# Reshaping an antibody against a Streptomyces protein

A lysine stands out on one helix of the target, flanked by phenylalanine rings from the starting antibody and paired with an aspartate. The target is a Streptomyces protein containing a porphobilinogen deaminase C-terminal domain, and the binder is an antibody Fv. Every structure and binding outcome here is computed, with nothing measured.

Target sequence: MGDTAVDAHVRAERALLAELHGGCSVPVGAYAQTRPDGSLSLFAQVTSLDGAWRIEGTLSGPMGEPEKLGAALAAELIDQGARSILDAIRGESAVSR

Starting antibody: VH: QVQLQQPGAEVVKPGASVRLSCKASGYDFAFSLMNWVKQRPGQGLEWIGNIAPGFYLLNHNEKFKSKATLTADTSSSTAYMQLSSLTSDDSAVYYCARADVLSRDRSYWGQGTTLTVSS VL: DVQMTQSPASLSVSVGETVTITCRASENIFNQLAWYQQKQGKSPQLLVYAASNLEAGVPSRFSGSGSGTQYSLKINSLQSEDFGSYYCQHNSIYSGTFGSGTKLEIK

Predicted complex (target, then binder):
């Protein structure tokens, strides 16, 4: 029962992270959940290391199309500059090593 | 090929309601954002609201929240806007326009429906 | 709702001149700003999306810039086909509010 919903949650979150340059240690909050009506909800945020910049969004869709949901929310965040924030964080992390 | 088909004209009486249609083809209608836009003669563009039925997304400009009701029929790929309690101020061209939820490179506009509210 | 303040309301200019149209949002819109051109009697045509990205087929004399609450459309070396009306739009999945428009007329 829950395996299908858990699979959809994971697929939605992965699709979003992939569109945002996702990888291990990417500081992107992504959280999928099943709404009371059985639909899929995806929340994501990208925050700079100092907390001064915050980009976030929420989108819902059918349980059967989690990759579309993830890709669409990522596209909205990219228009807000999410990739630039993530690239800056990765650049600072690489320098700090 | 993306197409948005709107009736060319509608004539209605004050106080009535009308339902304007926008039939879409050539793309994934349910998972794209559809906007409705008003333009009175000689005036600028006013955003009414948007809908993306596959994403359960429905938003209104506050100015139009009580005037316009947005719906969609995914089986016929048709977006609808019902305008209620019509007055002469509602006489305008009404556009439907596809926006970039999944395809950020393009924007497609219908040719518009000219609504005339006349006694 | 986000309010979009566009200026100037009209411009009278000659072919070959450079034009800048500005748009101010009432709050940070995170580069979610589009620019449109509208010819009389026609549907609007997208010029710029996400503040600075040129739509395919739009001449390179058009450019968009800005961030936060301040955005601009620049037209270098104005051509006769560039006269018409211009609109900015806060373009997100949540909102689509337009500026009041700029009418660009031949001097």
């Amino acid at each position: 029962m829950g395996d299908t919903a858990v699979d959809a949650h994971v697929r939605a979150e992965r699709a979003l992270l992939a569109e945002l340059h996702g990888g291990c240690s990417v500081p992107v909050g992504a959280y999928a959940q099943t709404r009371p009506d059985g639909s899929l909800s995806l929340f994501a945020q990208v925050t700079s290391l100092d907390g001064a910049w915050r980009i976030e969004g929420t989108l819902s869709g059918p349980m059967g199309e989690p990759e579309k949901l993830g890709a669409a929310l990522a596209a909205e965040l990219i228009d807000q500059g999410a990739r630039s924030i993530l690239d800056a964080i990765r650049g600072e992390s690489a320098v700090s090593r | 090929q993306v197409q948005l088909q709107q009736p060319g004209a509608e004539v209605v009486k004050p106080g009535a309601s009308v339902r304007l249609s926008c039939k879409a083809s050539g793309y994934d209608f349910a998972f794209s954002l559809m906007n409705w836009v008003k333009q009175r003669p000689g005036q600028g563009l006013e955003w009414i609201g948007n809908i993306a039925p596959g994403f359960y997304l429905l938003n209104h400009n506050e100015k139009f929240k009580s005037k316009a009701t947005l719906t969609a029929d995914t089986s016929s790929s048709t977006a609808y806007m019902q305008l209620s309690s019509l007055t002469s101020d509602d006489s305008a061209v009404y556009y439907c326009a596809r926006a970039d939820v999944l395809s950020r490179d393009r924007s497609y506009w219908g040719q518009g429906t000219t609504l005339t509210v006349s006694s | 709702d986000v309010q979009m303040t566009q200026s100037p309301a009209s411009l009278s200019v000659s072919v070959g001149e450079t034009v800048t149209i500005t748009c101010r949002a009432s709050e940070n819109i995170f580069n979610q700003l589009a620019w449109y051109q509208q010819k009389q009697g026609k549907s609007p045509q997208l010029l710029v999306y996400a503040a600075s990205n040129l739509e395919a087929g739009v001449p390179s004399r058009f450019s968009g810039s800005g961030s936060g609450t301040q955005y601009s459309l620049k037209i270098n070396s104005l051509q006769s086909e560039d006269f018409g009306s211009y609109y900015c739009q806060h373009n997100s999945i949540y909102s689509g509010t337009f500026g009041s428009g700029t009418k660009l007329e031949i001097k």

Numbering runs sequentially along each chain. Each variant is built from and compared with the reference, the best design so far.

## Heavy Leu102→Val + heavy Arg106→Glu + light Ile93→Met

Heavy Leu102 rests on target Ala72, heavy Arg106 has no steady partner, and light Ile93 meets target Glu76 through packing and a backbone hydrogen bond. What does replacing them do?

Prediction: The variant is computed to be unfavorable and is dropped. Heavy Val102 shifts to target Ala71, while light Met93 meets target Ala72 and Glu76. Light residues 32 and 93 lose their hydrogen bonds to Glu76, a plausible cost.

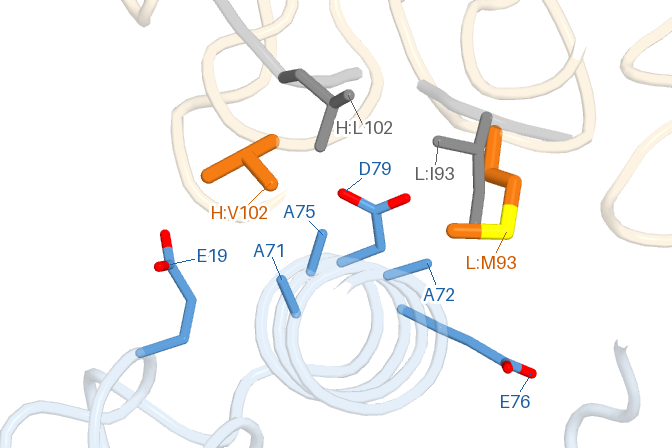
Light Ile93→Met + heavy Leu102→Val near target Ala71, Ala72 and Glu76, with old side chains gray, new ones orange and target residues blue. In every panel, a dashed line is a polar contact in that particular model; the discussion ignores those that don't recur across predictions.

## Heavy Gly54→Ala

Heavy Gly54 grazes target Ser60, Gly61 and Pro62. What does an added methyl group do?

Prediction: Binding is far less likely, by the model, and glycine stays. No reliable pose emerges, so contacts cannot explain why.

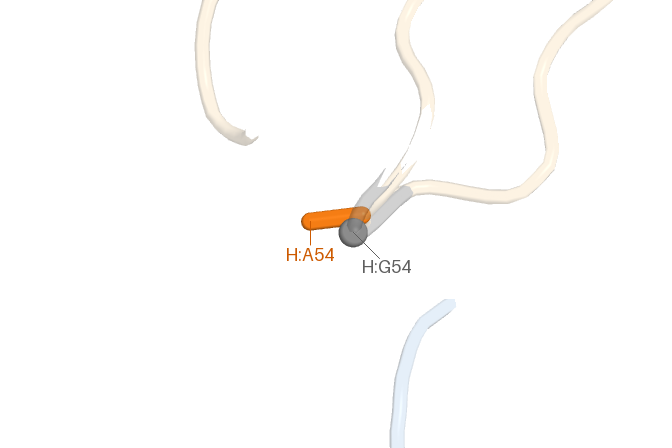
Heavy Gly54→Ala, with no target residue near enough to draw.

## Heavy Phe55→Met + heavy Arg104→Lys

Heavy Phe55 nestles against target Leu59, Lys68, Leu69 and Ala72, and heavy Arg104 forms a salt bridge with target Asp79. How do methionine and lysine compare?

Prediction: The pair is predicted to impair binding severely and is discarded. The complex has no dependable geometry. Ring shape or arginine's broad charged tip may matter, but neither is tested alone here.

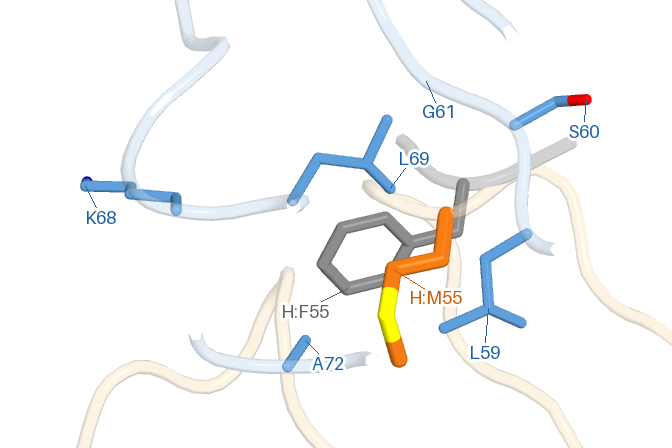
Heavy Phe55→Met beside target Leu59, Lys68, Leu69 and Ala72.

## Heavy Gly54→Asn + light Ser92→Asn

Heavy Gly54 skims target Ser60 through Pro62, and light Ser92 just reaches target Glu76. What if both become asparagine?

Prediction: The result is computed to be strongly unfavorable, so the reference stands. Both asparagines make only glancing contact, and light Gln32 loses its hydrogen bond to target Glu76. That hardly explains so large a decline.

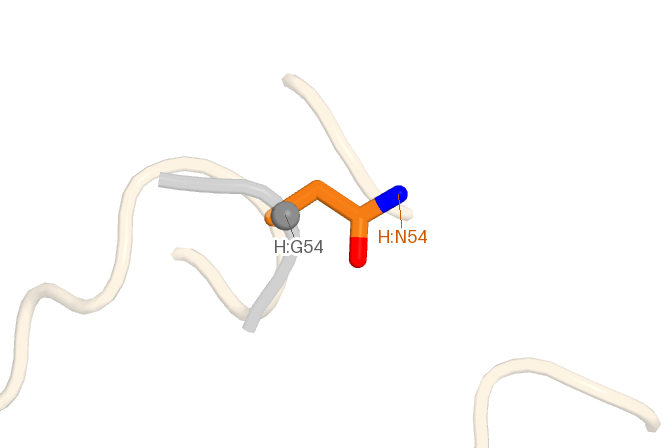
Heavy Gly54→Asn, with no target residue within drawing range.

## Heavy Phe31→Tyr + heavy Phe55→Tyr + light Gln32→Arg

Heavy Phe31 covers target Pro62, Glu65 and Lys68, and heavy Phe55 the patch around target Leu69. Light Gln32 hydrogen-bonds to target Glu76 and touches Asp79 and Gln80. What do added hydroxyls and a positive charge bring?

Prediction: This variant is less likely to bind, by the model, and is set aside. The tyrosines keep the rings' partners, while light Arg32 trades target Glu76 and Gln80 for a salt bridge with Asp79. A hydroxyl may be costly beside the target's leucines.

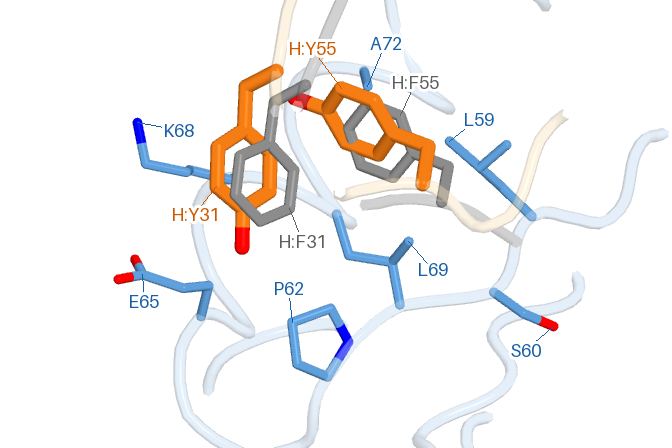
Heavy Phe55→Tyr + heavy Phe31→Tyr near target Leu59, Pro62, Lys68 and Leu69.

## Light Ser92→Lys + light Tyr94→Lys

Light Ser92 brushes target Glu76, and light Tyr94 hydrogen-bonds to the backbone of target Thr58. How do lysines fare here?

Prediction: They are predicted to improve binding, and both enter the reference. Light Lys94 forms a salt bridge with target Glu76, light Lys92 lies against target Asp79, and the light Ile93 backbone now bonds to Asp79. Positive charge probably suits this acidic helix enough to offset losses such as the bond from light Gln32 to target Glu76.

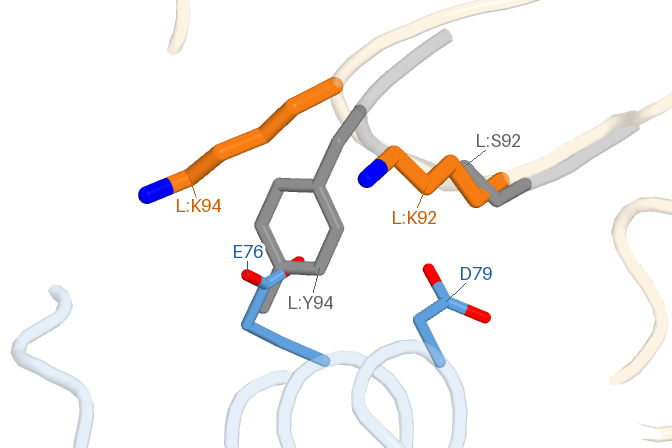
Light Tyr94→Lys + light Ser92→Lys with target Glu76 and Asp79.

## Heavy Gly54→Ala

Heavy Gly54 still grazes target Ser60 through Pro62. What does alanine do with the light-chain lysines present?

Prediction: Now it is computed to be favorable, and it is kept. Alanine itself scarcely meets the target, but heavy Leu102 gains target Glu19 while heavy Tyr56 leaves target Ser39. Perhaps the lysines set a pose that accommodates the methyl group. A substitution's effect can reverse with its background.

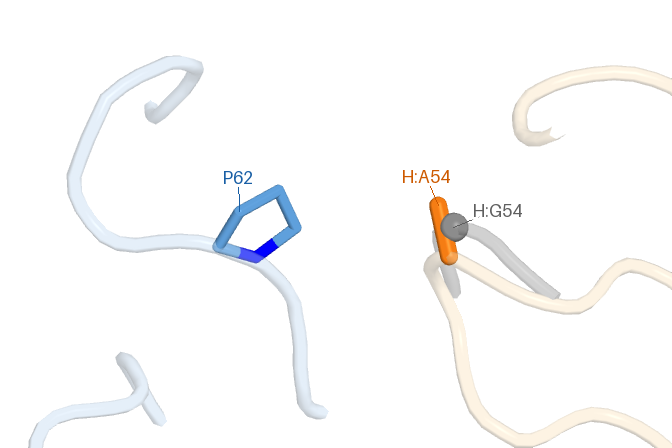
Heavy Gly54→Ala next to target Pro62.

## Heavy Asp28→Gly + heavy Arg104→Leu + light Phe30→Val

Heavy Asp28 and Arg104 form salt bridges with target Lys68 and Asp79, respectively, and light Phe30 lies over target Gln80, Gly81 and Ser84. What happens with smaller, uncharged residues?

Prediction: By the model, the variant is much less likely to bind, and it is dropped. No trustworthy pose remains, plausibly because charge pairing and an aromatic contact disappear together.

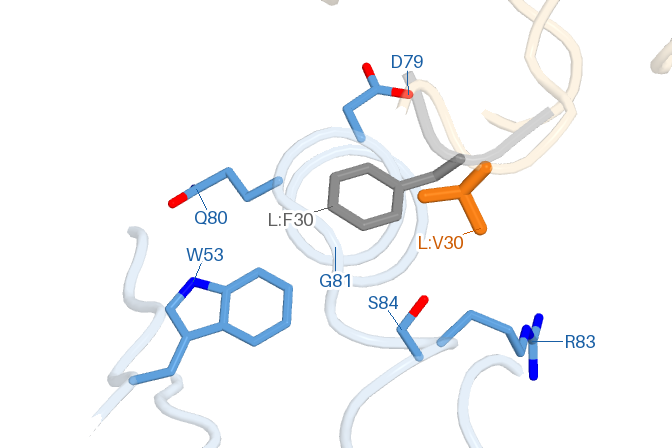
Light Phe30→Val near target Trp53, Gln80, Gly81 and Ser84.

## Heavy Phe55→His + light Gln32→Lys

Heavy Phe55 sits against target Leu59 and Leu69, while light Gln32 now hydrogen-bonds to target Asp79. What follows from histidine and lysine?

Prediction: These substitutions are predicted to impair binding greatly, and neither is retained. The pose is uncertain. Histidine's polar ring may suit the leucines poorly, though the lysine could contribute.

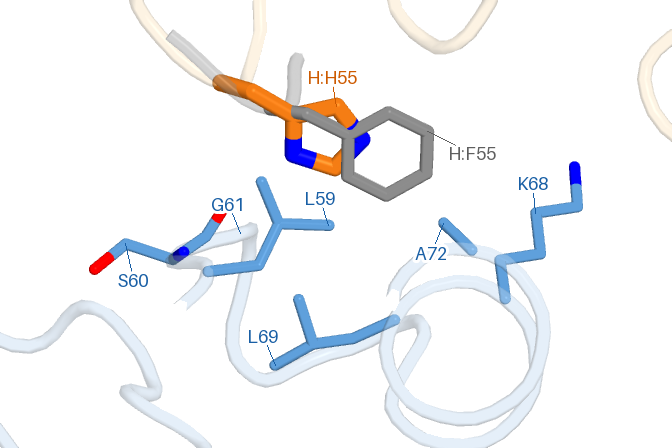
Heavy Phe55→His among target Leu59, Lys68, Leu69 and Ala72.

## Heavy Ala54→Val + heavy Leu102→Ser + heavy Arg104→Ser

Heavy Ala54 skims target Ser60 through Pro62, heavy Leu102 contacts target Glu19 and Ala71, and heavy Arg104 pairs with target Asp79. How does this combination fare?

Prediction: It is computed to be highly unfavorable, leaving the reference unchanged. Without a credible pose, crowding, reduced packing and the missing salt bridge all remain possible causes.

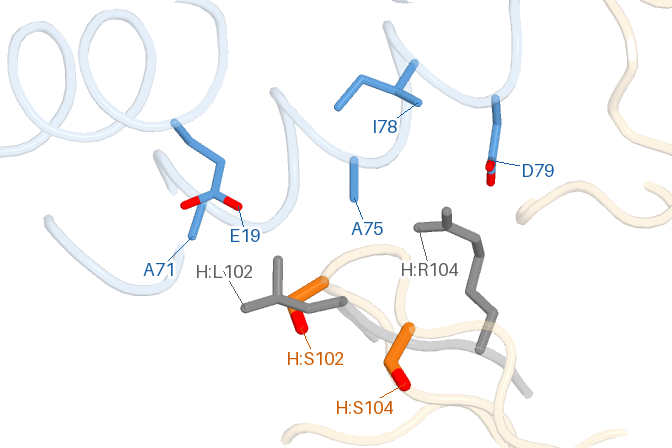
Heavy Leu102→Ser + heavy Arg104→Ser near target Glu19, Ala71 and Asp79.

## Heavy Phe55→Thr

Heavy Phe55 spans target Leu59, Lys68, Leu69 and Ala72. What if it alone changes, to threonine?

Prediction: The model makes binding far less likely, so phenylalanine remains. The antibody finds no convincing placement. Short, polar threonine probably cannot cover this largely hydrophobic patch.

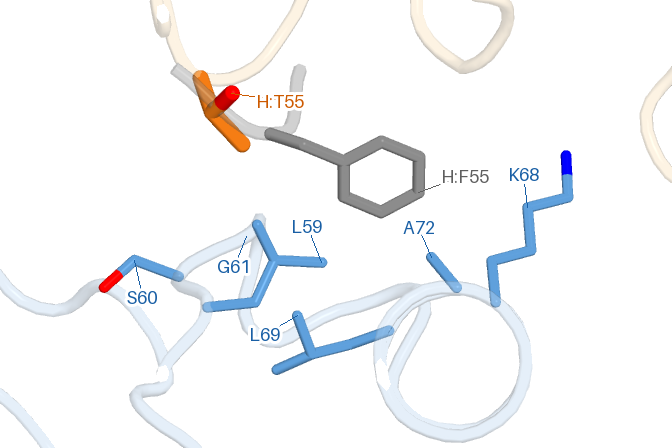
Heavy Phe55→Thr with target Leu59, Lys68, Leu69 and Ala72.

## Heavy Val101→Ile + heavy Leu102→Val + light Gln32→Asn

Heavy Val101 leans on target Ala72, heavy Leu102 on target Glu19 and Ala71, and light Gln32 bonds to target Asp79. What do these one-carbon adjustments do?

Prediction: Together they are predicted to improve binding, giving a new reference. Heavy Ile101 only brushes target Ala72 and Ala75, heavy Val102 keeps leucine's partners, and light Asn32 bonds to the backbone of target Asp79. The shorter amide may fit better, but no substitution can be credited separately.

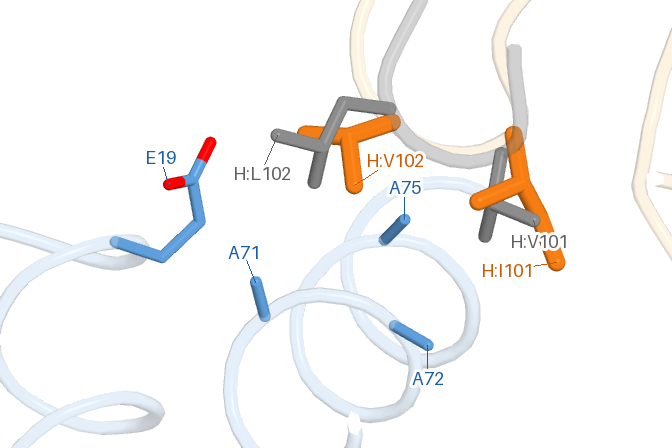
Heavy Leu102→Val + heavy Val101→Ile beside target Glu19, Ala71, Ala72 and Ala75.

## Heavy Phe31→Gln + light Asn32→Ala

Heavy Phe31 covers target Pro62, Glu65 and Lys68, and light Asn32 holds the backbone of target Asp79. How do glutamine and alanine compare?

Prediction: They are computed to be very unfavorable and are not adopted. Heavy Gln31 misses target Pro62, light Ala32 loses the hydrogen bond, and heavy Asp28 parts from target Lys68. The ring may help organize neighboring contacts.

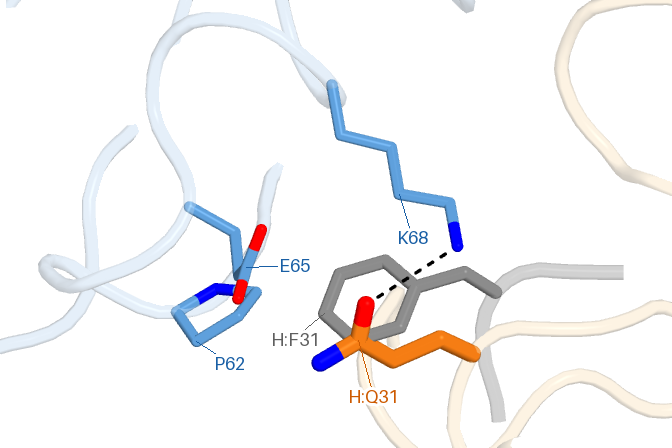
Heavy Phe31→Gln near target Pro62, Glu65 and Lys68.

## Heavy Tyr56→Leu + light Lys92→Tyr + light Ile93→Asp

Heavy Tyr56 touches target Ser60, light Lys92 meets target Asp79, and light Ile93 rests on target Ala75 and Glu76 while its backbone bonds to Asp79. What does exchanging them do?

Prediction: The exchange is predicted to impair binding sharply, and the reference holds. No clear pose results. Removing a positive charge and adding a negative one may cause repulsion from the acidic helix.

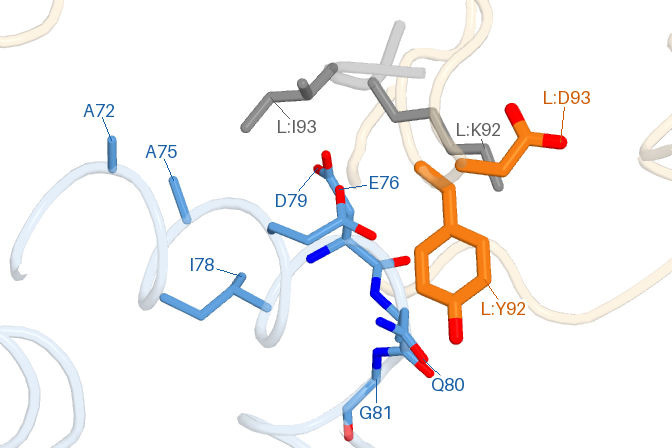
Light Ile93→Asp + light Lys92→Tyr beside target Ala75, Glu76 and Asp79.

## Heavy Phe55→Gly

Heavy Phe55 still lies on target Leu59, Lys68, Leu69 and Ala72. What if its side chain is removed?

Prediction: The antibody is far less likely to bind, by the model, and the ring stays. Glycine makes no lasting contact, and heavy Phe31 loses target Pro62. New packing of heavy Ile101 against target Ala72 apparently cannot compensate.

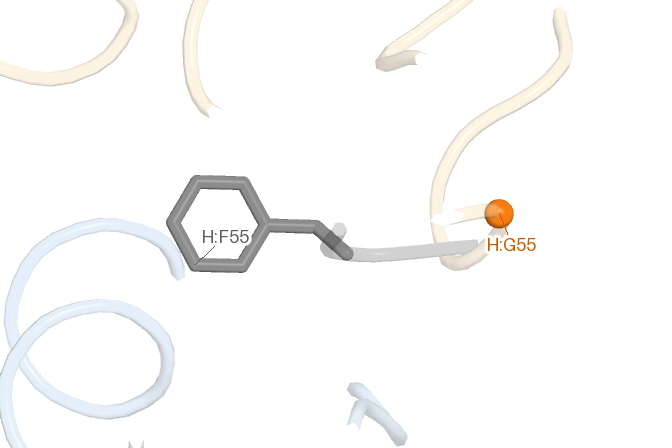
Heavy Phe55→Gly, with no target residue close enough to show.

## The resulting design

The best design carries heavy Gly54→Ala + Val101→Ile + Leu102→Val and light Gln32→Asn + Ser92→Lys + Tyr94→Lys. By the model, it is far more likely to bind than the starting antibody, and its interface is confidently predicted.

Final antibody: VH: QVQLQQPGAEVVKPGASVRLSCKASGYDFAFSLMNWVKQRPGQGLEWIGNIAPAFYLLNHNEKFKSKATLTADTSSSTAYMQLSSLTSDDSAVYYCARADIVSRDRSYWGQGTTLTVSS VL: DVQMTQSPASLSVSVGETVTITCRASENIFNNLAWYQQKQGKSPQLLVYAASNLEAGVPSRFSGSGSGTQYSLKINSLQSEDFGSYYCQHNKIKSGTFGSGTKLEIK

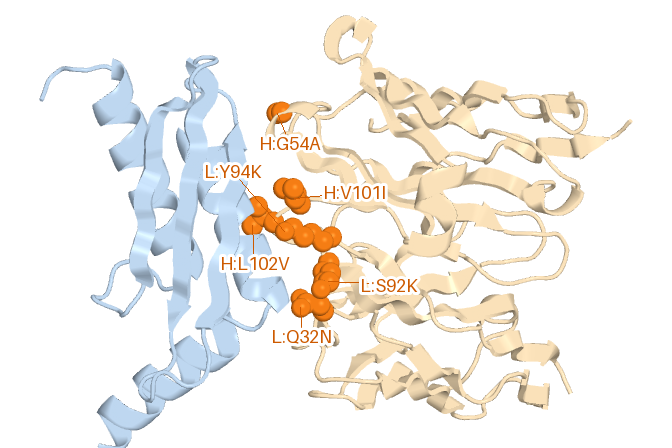
The final complex, with the target pale blue, the antibody pale orange and side chains that differ from the start as orange spheres.

## What does this target want?

The predictions favor phenylalanine at heavy 55, against target Leu59, Lys68, Leu69 and Ala72. Every variant replacing it fares worse, though only threonine and glycine are tested alone. Nearby, the favored designs keep heavy Phe31 on target Pro62 and heavy Asp28 paired with target Lys68.

Around target Glu76 and Asp79, the predictions favor positive charge and hydrogen bonds: lysines at light 92 and 94, arginine at heavy 104 and asparagine at light 32. Hydrophobic light Phe30, light Ile93 and heavy Val102 supply packing. These preferences rest on combined substitutions, so individual contributions are uncertain.

The predictions argue against small or polar residues at heavy 55, giving up salt bridges, and placing an acid against the acidic helix. Heavy 54 seems best kept small, with alanine favored only once the light-chain lysines are present.